# Nanobody variants against a PadR transcription regulator

The target is the bacterial transcription regulator PadR N-terminal domain-containing protein.

Target sequence: MKETRIGEFEEVILIITGILGEQAYAYRIAEEFEAQTGRAVSIGATHSTLTRLEDKGFLDSKMGKATAERGGRRKRIYTITASGKRVLQNSLDFKMSLWKQYPKLVVR

Starting nanobody, numbered sequentially along the chain: QVQLQESGGGLVQAGGSLRLSCAASGSIGFILFMGWYRQAPGKEREFVAAISILGRTAYRDSVKGRFTISRDNAKNTVYLQMNSLKPEDTAVYYCAAQVYGGGGYSNYWGQGTQVTVSS

The predicted pose of the binder on its target:
């Protein structure tokens, strides 16, 4: 049976990949992570995570068109699979179900 | 750090409507969930509604069909449209959020806004 769990960083990378659509290549994903969180993440860590997610069947990838942004070099574009969408939705739904049960949680 | 600010509370007659808003500000990461809890005097705080970053919603059974939660991710704001209000909806309504800030998940609460429904 394929793995049905994802870690925290994997979850965020899946979300960003879905948001970026056709612009979901490693550098852009890392850039978006920093833009949203204010914390930098290395291209290497991002690429390693994307590779793991692809190995688990949660992402597919293919070479995209060359763009002037990357000096004309083609880049690998990642797409979330049906399995990836399901595992992400399940992870978030589970967290929401727990959140509903703990109304007294206070963060200060 | 994330700060949540509610608005839109007030006094309304039974059967009326109110729209609550909650805006998140500060060092905002990914807001995975935003939602509303409420607390009436002498009662425990209870879940009302939540919405995920993917748009999935959940509601307390007693408000289904009357309340609608929505979010504007660009503004980091969640809304609660409350229709067909009943006196038992009277409570302080608290905004809540779960945020991923790059080092893990954290939960935040607003200060609350009073909703009073008169008979």
């Amino acid at each position: 049976m394929k793995e049905t769990r994802i870690g925290e960083f994997e979850e965020v990378i899946l979300i960003i990949t879905g948001i970026l659509g056709e612009q979901a290549y490693a550098y852009r994903i890392a850039e978006e992570f920093e833009a949203q969180t204010g914390r930098a993440v290395s291209i290497g860590a991002t690429h390693s995570t994307l590779t793991r997610l692809e190995d688990k069947g949660f992402l597919d990838s293919k070479m995209g068109k060359a763009t002037a942004e990357r000096g004309g070099r083609r880049k690998r574009i990642y797409t979330i699979t049906a399995s990836g969408k399901r595992v992400l939705q399940n992870s978030l739904d589970f967290k929401m179900s727990l959140w509903k049960q703990y109304p007294k949680l206070v963060v200060r | 750090q994330v700060q949540l600010q509610e608005s839109g509370g007030g006094l309304v007659q039974a059967g009326g409507s109110l729209r609550l808003s909650c805006a998140a500000s500060g060092s905002i990461g990914f807001i995975l969930f935003m939602g509303w809890y409420r607390q009436a005097p002498g009662k425990e705080r209870e879940f009302v509604a939540a919405i995920s970053i993917l748009g999935r919603t959940a509601y307390r059974d007693s408000v289904k069909g009357r309340f609608t939660i929505s979010r504007d991710n660009a503004k980091n704001t969640v809304y609660l449209q409350m229709n067909s209000l009943k006196p038992e909806d009277t409570a302080v309504y608290y905004c809540a959020a779960q945020v991923y800030g790059g080092g893990g998940y954290s939960n935040y609460w607003g200060q609350g806004t009073q909703v009073t429904v008169s008979s």

All structures and binding effects here are predicted by computation, and none has been measured.

## 1. G102R

With G102R in CDR3, computed binding goes up. The glycine only grazes target F33, T37 and R39, whereas R102 hydrogen-bonds to target T37 at the end of a helix. That bond joins two backbones, so arginine may help by favoring a suitable loop conformation. This variant becomes the incumbent.

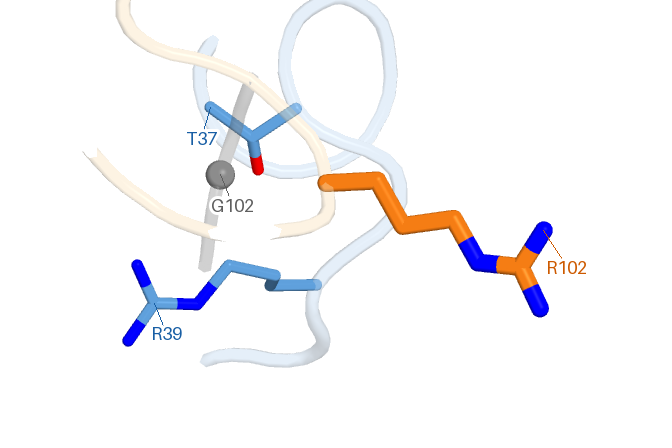
G102R near target T37 and R39, with the old binder laid onto the new pose, the old side chain gray, the new one orange and target residues blue. Here and below, any dashes link polar atoms that lie close in one sampled model; a bond that most other predictions lack is treated as absent in the text.

## 2. L54W and A97L

Combining L54W in CDR2 with A97L in CDR3 is predicted to be very harmful. L54 lies against target L88, Q89 and L92; tryptophan keeps L88 and reaches I15 but gives up the other two. Position 97 hardly meets target W99 as either residue. Either enlargement could be responsible, and neither is kept.

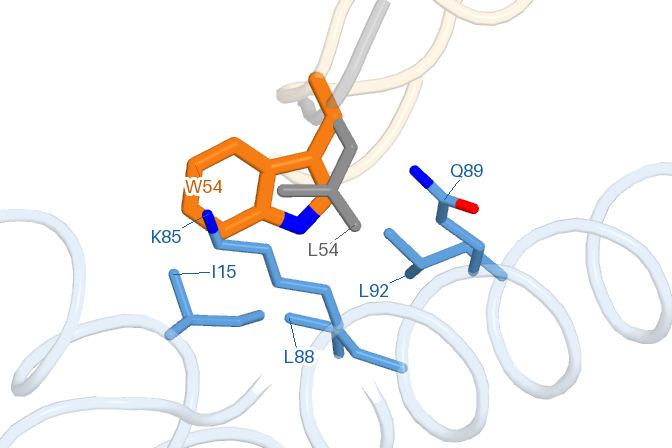
L54W beside target I15, L88, Q89 and L92.

## 3. F33E and R102Q

The modelled interface deteriorates severely with F33E in CDR1 and R102Q, so the incumbent stays. The variant cannot be placed reliably on the target, leaving only the old contacts to interpret. Binder F33 rests on target K95, M96 and W99, a largely nonpolar surface where burying a carboxylate would probably be costly. R102Q may also contribute.

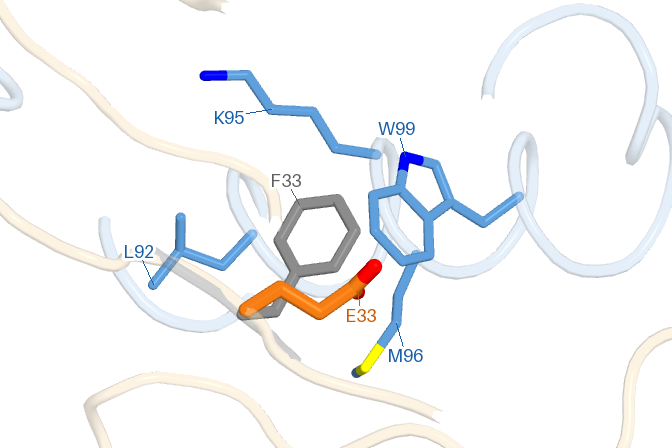
F33E, laid onto the earlier design's pose, with target K95, M96 and W99.

## 4. L54F and Q98M

L54F with Q98M in CDR3 leaves computed binding about level. F54 trades target Q89 for I15 while holding L88 and L92, and M98 lies on target W99 as the glutamine does. Both sites seem to tolerate these hydrophobic replacements, at least together, but the incumbent is unchanged.

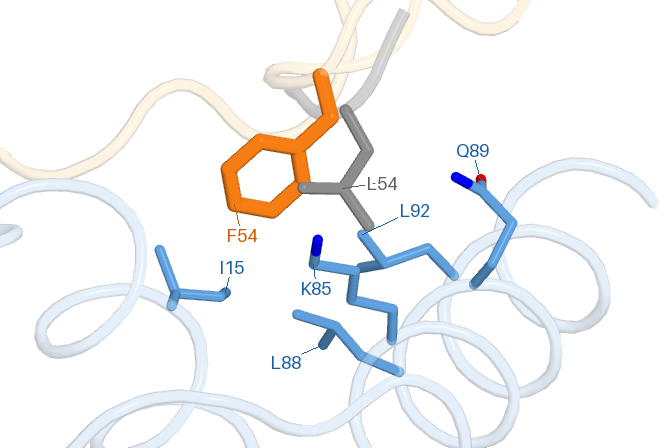
L54F among target I15, L88, Q89 and L92.

## 5. G29Y and F33L

Two CDR1 mutations, G29Y and F33L, are together expected to enhance affinity. Where glycine merely brushes target Q36, Y29 covers I16, I19, E32 and Q36 and hydrogen-bonds to E32. L33 retains the phenylalanine's partners, target K95, M96 and W99. Nearby, binder L32 gains target L92 and K95, and binder F30 shifts from target V12, I16 and Q36 to I15.

The gain could come from the added tyrosine surface, a better fit of the smaller leucine, or both. The pair is carried forward.

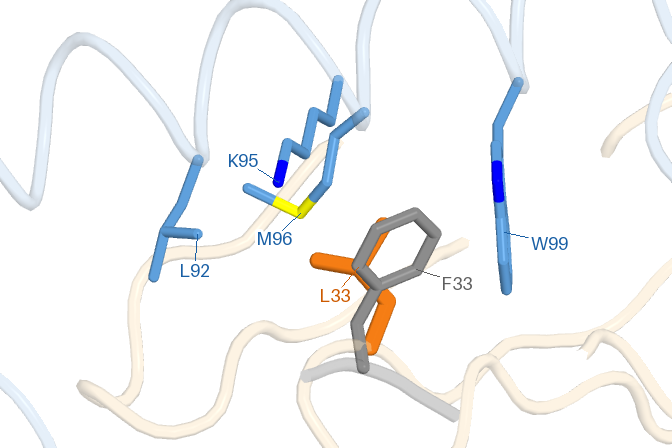
F33L against target L92, K95, M96 and W99.

## 6. L33Y and Y105K

Computed binding goes down sharply when L33Y accompanies Y105K in CDR3. Y33 keeps the leucine's contacts and adds target L92, including a hydrogen bond to its backbone. K105 forms a salt bridge with target E8 but lacks the tyrosine's packing against E8 and V12 and its hydrogen bond to E11. The ion pair may be a poor exchange for that ring, or position 33 may be crowded. Both mutations are dropped.

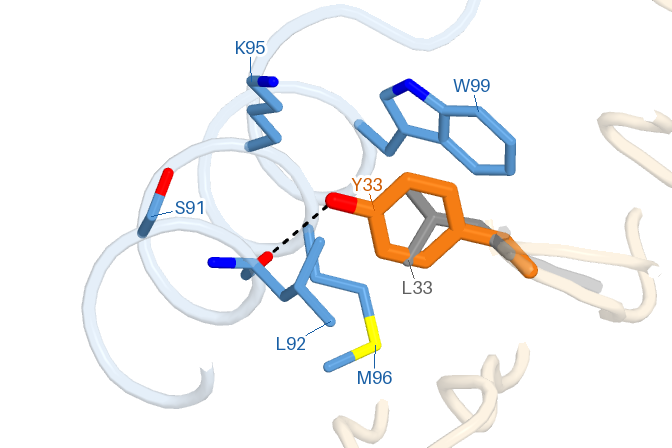
L33Y with target L92, K95, M96 and W99.

## 7. A50L and R102E

A50L in CDR2 plus R102E is predicted to be harmful, and the incumbent stands. L50 reaches target W99 as well as M96, but its neighbors lose contacts: binder F47 with target W99, binder S52 with target M96, and binder Y59 with target K100. The extra bulk may push them away. Position 102 makes only glancing contact in both models, though its charge reversal could still matter.

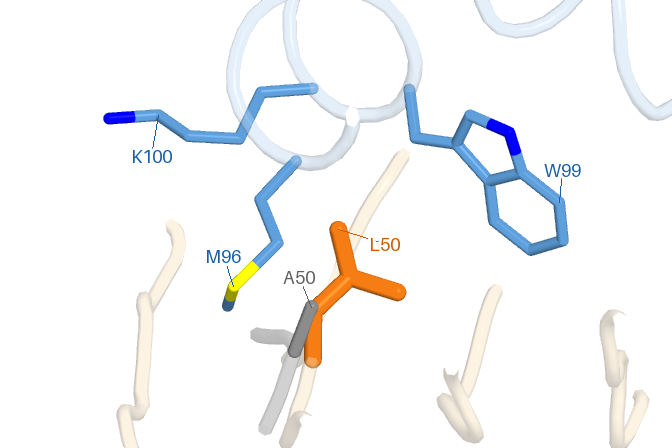
A50L near target M96, W99 and K100.

## 8. Y29F

On its own, Y29F is predicted to be harmless, with no real gain. The ring still lies on target I16, E32 and Q36, while the I19 contact and the hydrogen bond to E32 disappear. The hydroxyl therefore seems to contribute little. The incumbent keeps Y29.

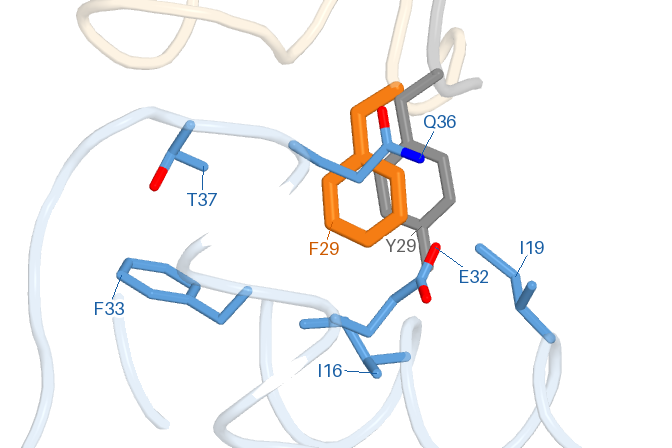
Y29F beside target I16, I19, E32 and Q36.

## 9. Q98L and G101S

The CDR3 pair Q98L and G101S is expected to reduce affinity and is not kept. Leucine sits more fully on target W99 than glutamine does, and S101 only skims target Q36. Elsewhere, binder R45 and Y100 gain hydrogen bonds, while binder D61 loses its salt bridge to target K100. These mixed changes offer no clear explanation.

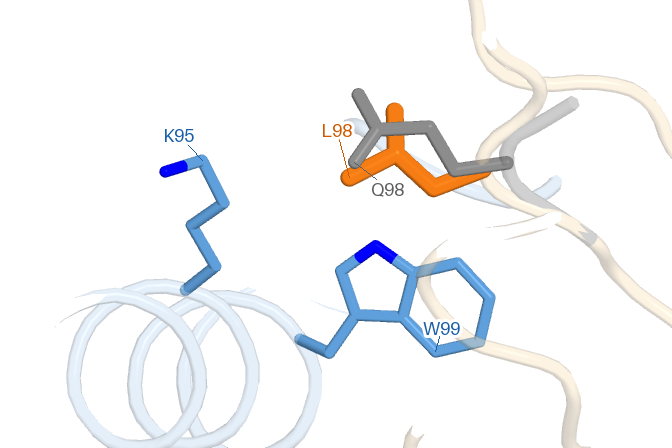
Q98L next to target K95 and W99.

## 10. Y29H and G101E

With Y29H and G101E, the modelled interface improves. H29 preserves the hydrogen bond to target E32, touches A35 and adds a backbone hydrogen bond with Q36. It leaves target I16 and I19, and binder F30 regains I16 and Q36, suggesting that the smaller ring makes room for its neighbor.

E101, like the glycine, scarcely contacts target Q36 and T37, but an effect through charge or loop shape remains possible. Both mutations enter the incumbent.

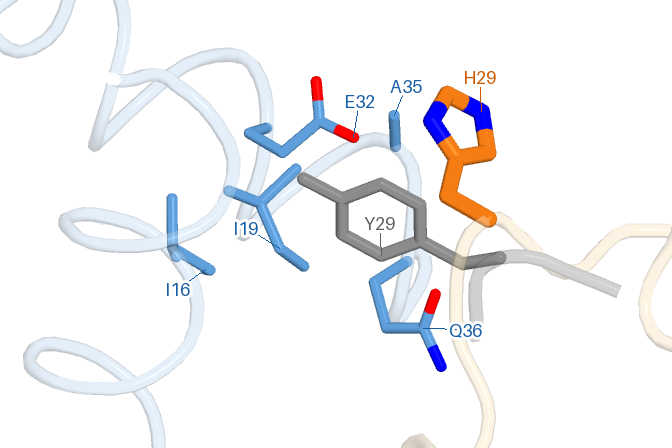
Y29H with target I16, I19, E32, A35 and Q36.

## 11. Q98L

Q98L alone makes computed binding go down, so Q98 stays. Both side chains rest on target W99, and that contact does not explain the drop. Farther off, binder H29 loses target E32 and A35. Since methionine is tolerated in variant 4, leucine's branched shape is a likelier problem than its lack of polarity.

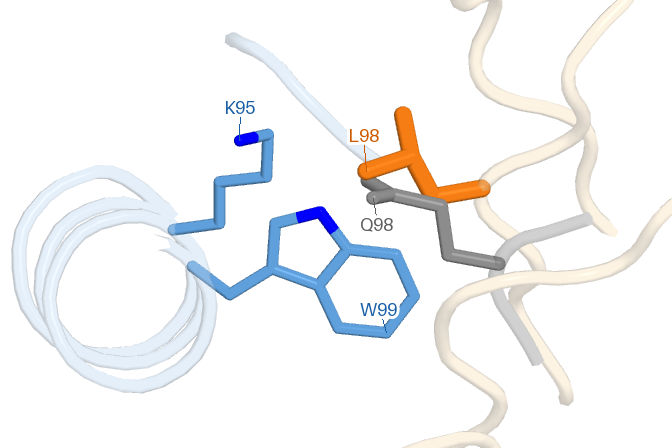
Q98L alongside target K95 and W99.

## 12. L33F and R102G

Restoring two starting residues, through L33F and R102G, is expected to reduce affinity greatly. Binder F33 meets the same target residues as leucine: L92, K95, M96 and W99. G102 loses the backbone hydrogen bond with target T37, and binder H29 loses its bonds to target E32 and Q36. This agrees with variant 1, although the share due to L33F is unknown. The incumbent retains L33 and R102.

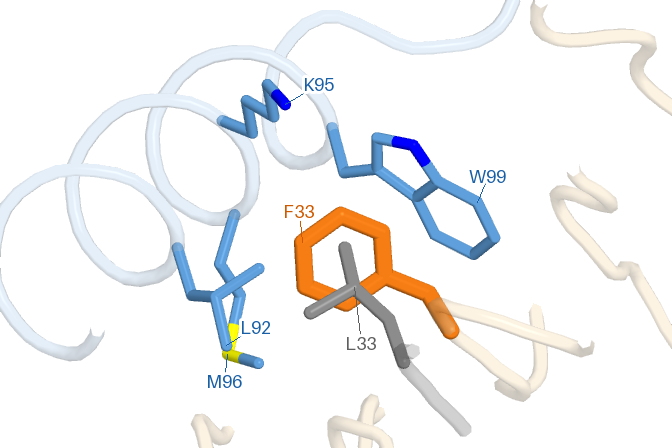
L33F facing target L92, K95, M96 and W99.

## 13. Y105H

The single mutation Y105H is predicted to be very harmful and is discarded. Tyrosine spans target E8 and K95 and hydrogen-bonds to E11. Histidine contacts and hydrogen-bonds to E8 alone, apparently too short to bridge the site. Binder H29 also slips off target E32 and A35. The result makes the loss of Y105 a plausible contributor in variant 6.

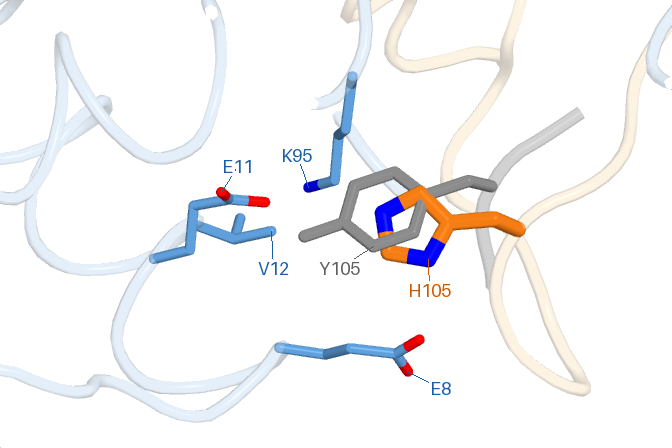
Y105H among target E8, E11, V12 and K95.

## 14. L54Q and Y100F

Under L54Q and the CDR3 mutation Y100F, the modelled interface deteriorates markedly. Q54 keeps the leucine's partners and adds a hydrogen bond to the backbone of target Q89, but it places a polar amide beside target L88 and L92. F100 preserves packing on target E8, V12, F33 and T37, yet loses hydrogen bonds with E8, R39 and Q36. Either cost could dominate, and the incumbent holds.

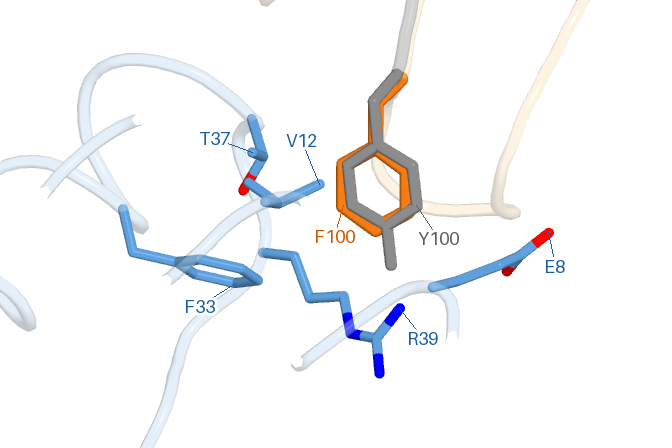
Y100F with target E8, V12, F33, T37 and R39.

## 15. L33D and Y100E

Computed binding goes down steeply with L33D and Y100E, and neither is adopted. No dependable model of the complex emerges. In the incumbent, L33 covers target L92, M96 and W99, and Y100 covers target V12 and F33. Acids probably suit neither patch, and E100 might also repel target E8.

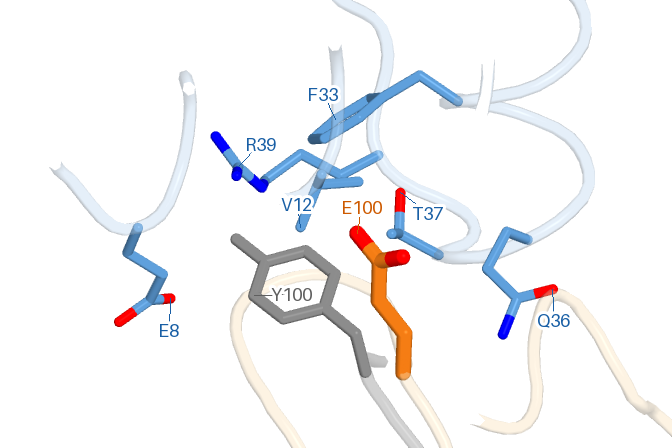
Y100E, laid onto the earlier design's pose, near target E8, V12, F33 and R39.

## 16. A96L

A96L in CDR3 is expected to reduce affinity substantially. Alanine already touches target W99; leucine keeps that contact and adds V106, while binder H29 loses target E32 and A35. Bulk in a snug site may displace the binder. However, the same H29 contacts vanish with several unrelated mutations and may simply be fragile. A96 remains.

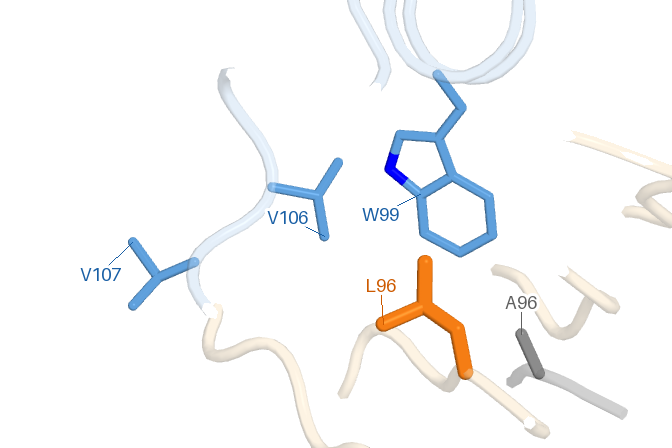
A96L beside target W99, V106 and V107.

## 17. L54K and Y59F

Together, L54K and Y59F in CDR2 are predicted to be highly harmful. Lysine holds target L92 but loses L88 and Q89, consistent with a charge fitting poorly on this leucine-rich surface. F59 lacks the backbone hydrogen bond with target K100, and binder H29 again leaves target E32 and A35. The two mutations' effects cannot be separated, and neither is kept.

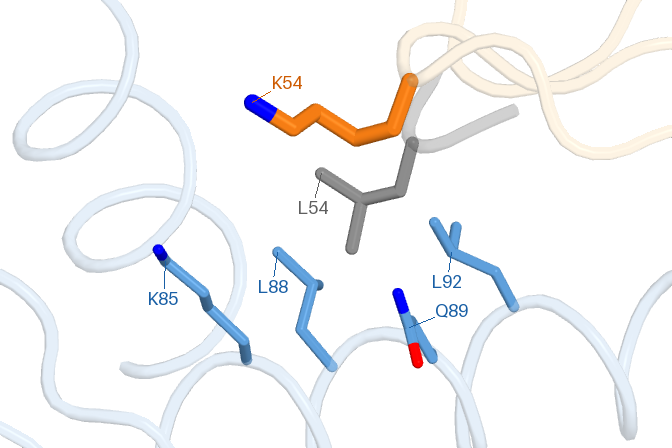
L54K near target K85, L88, Q89 and L92.

## The resulting design and the target's preferences

Variant 10 is the best overall, with computed binding far above that of the starting nanobody. Relative to the start, it carries G29H, F33L, G101E and G102R.

Final sequence: QVQLQESGGGLVQAGGSLRLSCAASGSIHFILLMGWYRQAPGKEREFVAAISILGRTAYRDSVKGRFTISRDNAKNTVYLQMNSLKPEDTAVYYCAAQVYERGGYSNYWGQGTQVTVSS

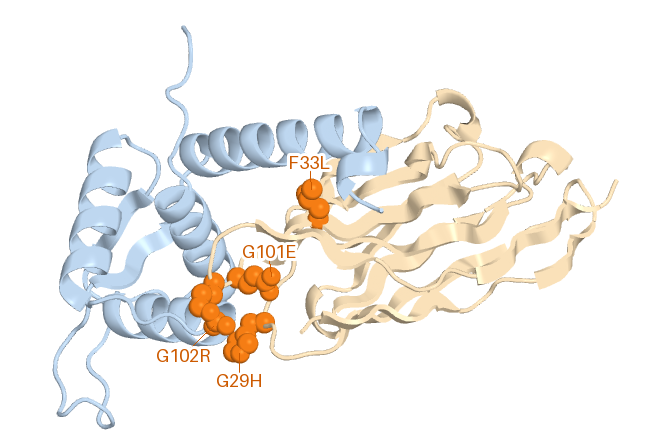
The whole final complex, with the target pale blue, the binder pale orange and side chains that differ from the start as orange spheres.

Along the target helix bearing L88, L92, M96 and W99, the predictions favor hydrophobic side chains of modest size: leucine at binder 33 and 54, alanine at 96 and probably alanine at 50. Phenylalanine appears tolerable at 54, and glutamine does better than leucine at 98. Binder framework residues Y37 and F47 also enclose target W99. Around this core, binder E44, R56 and D61 form salt bridges with target K104, D93 and K100 respectively, although no variant tests these five binder positions.

On the adjoining surface, from target E8 to R39, the predictions favor rings and hydrogen bonds. Binder Y105 reaches target E11, and binder Y100 combines packing with bonds to target E8 and R39. Binder F30 covers target I15, I16 and I19, with binder H29 beside it. At binder 102, arginine is preferred to glycine, possibly for its backbone geometry.

The changes to avoid are histidine at binder 105 and leucine at 96 or 98, each predicted to be harmful alone. Paired mutations also argue, less directly, against acids at 33 or 100 and against glutamine, lysine or tryptophan at 54.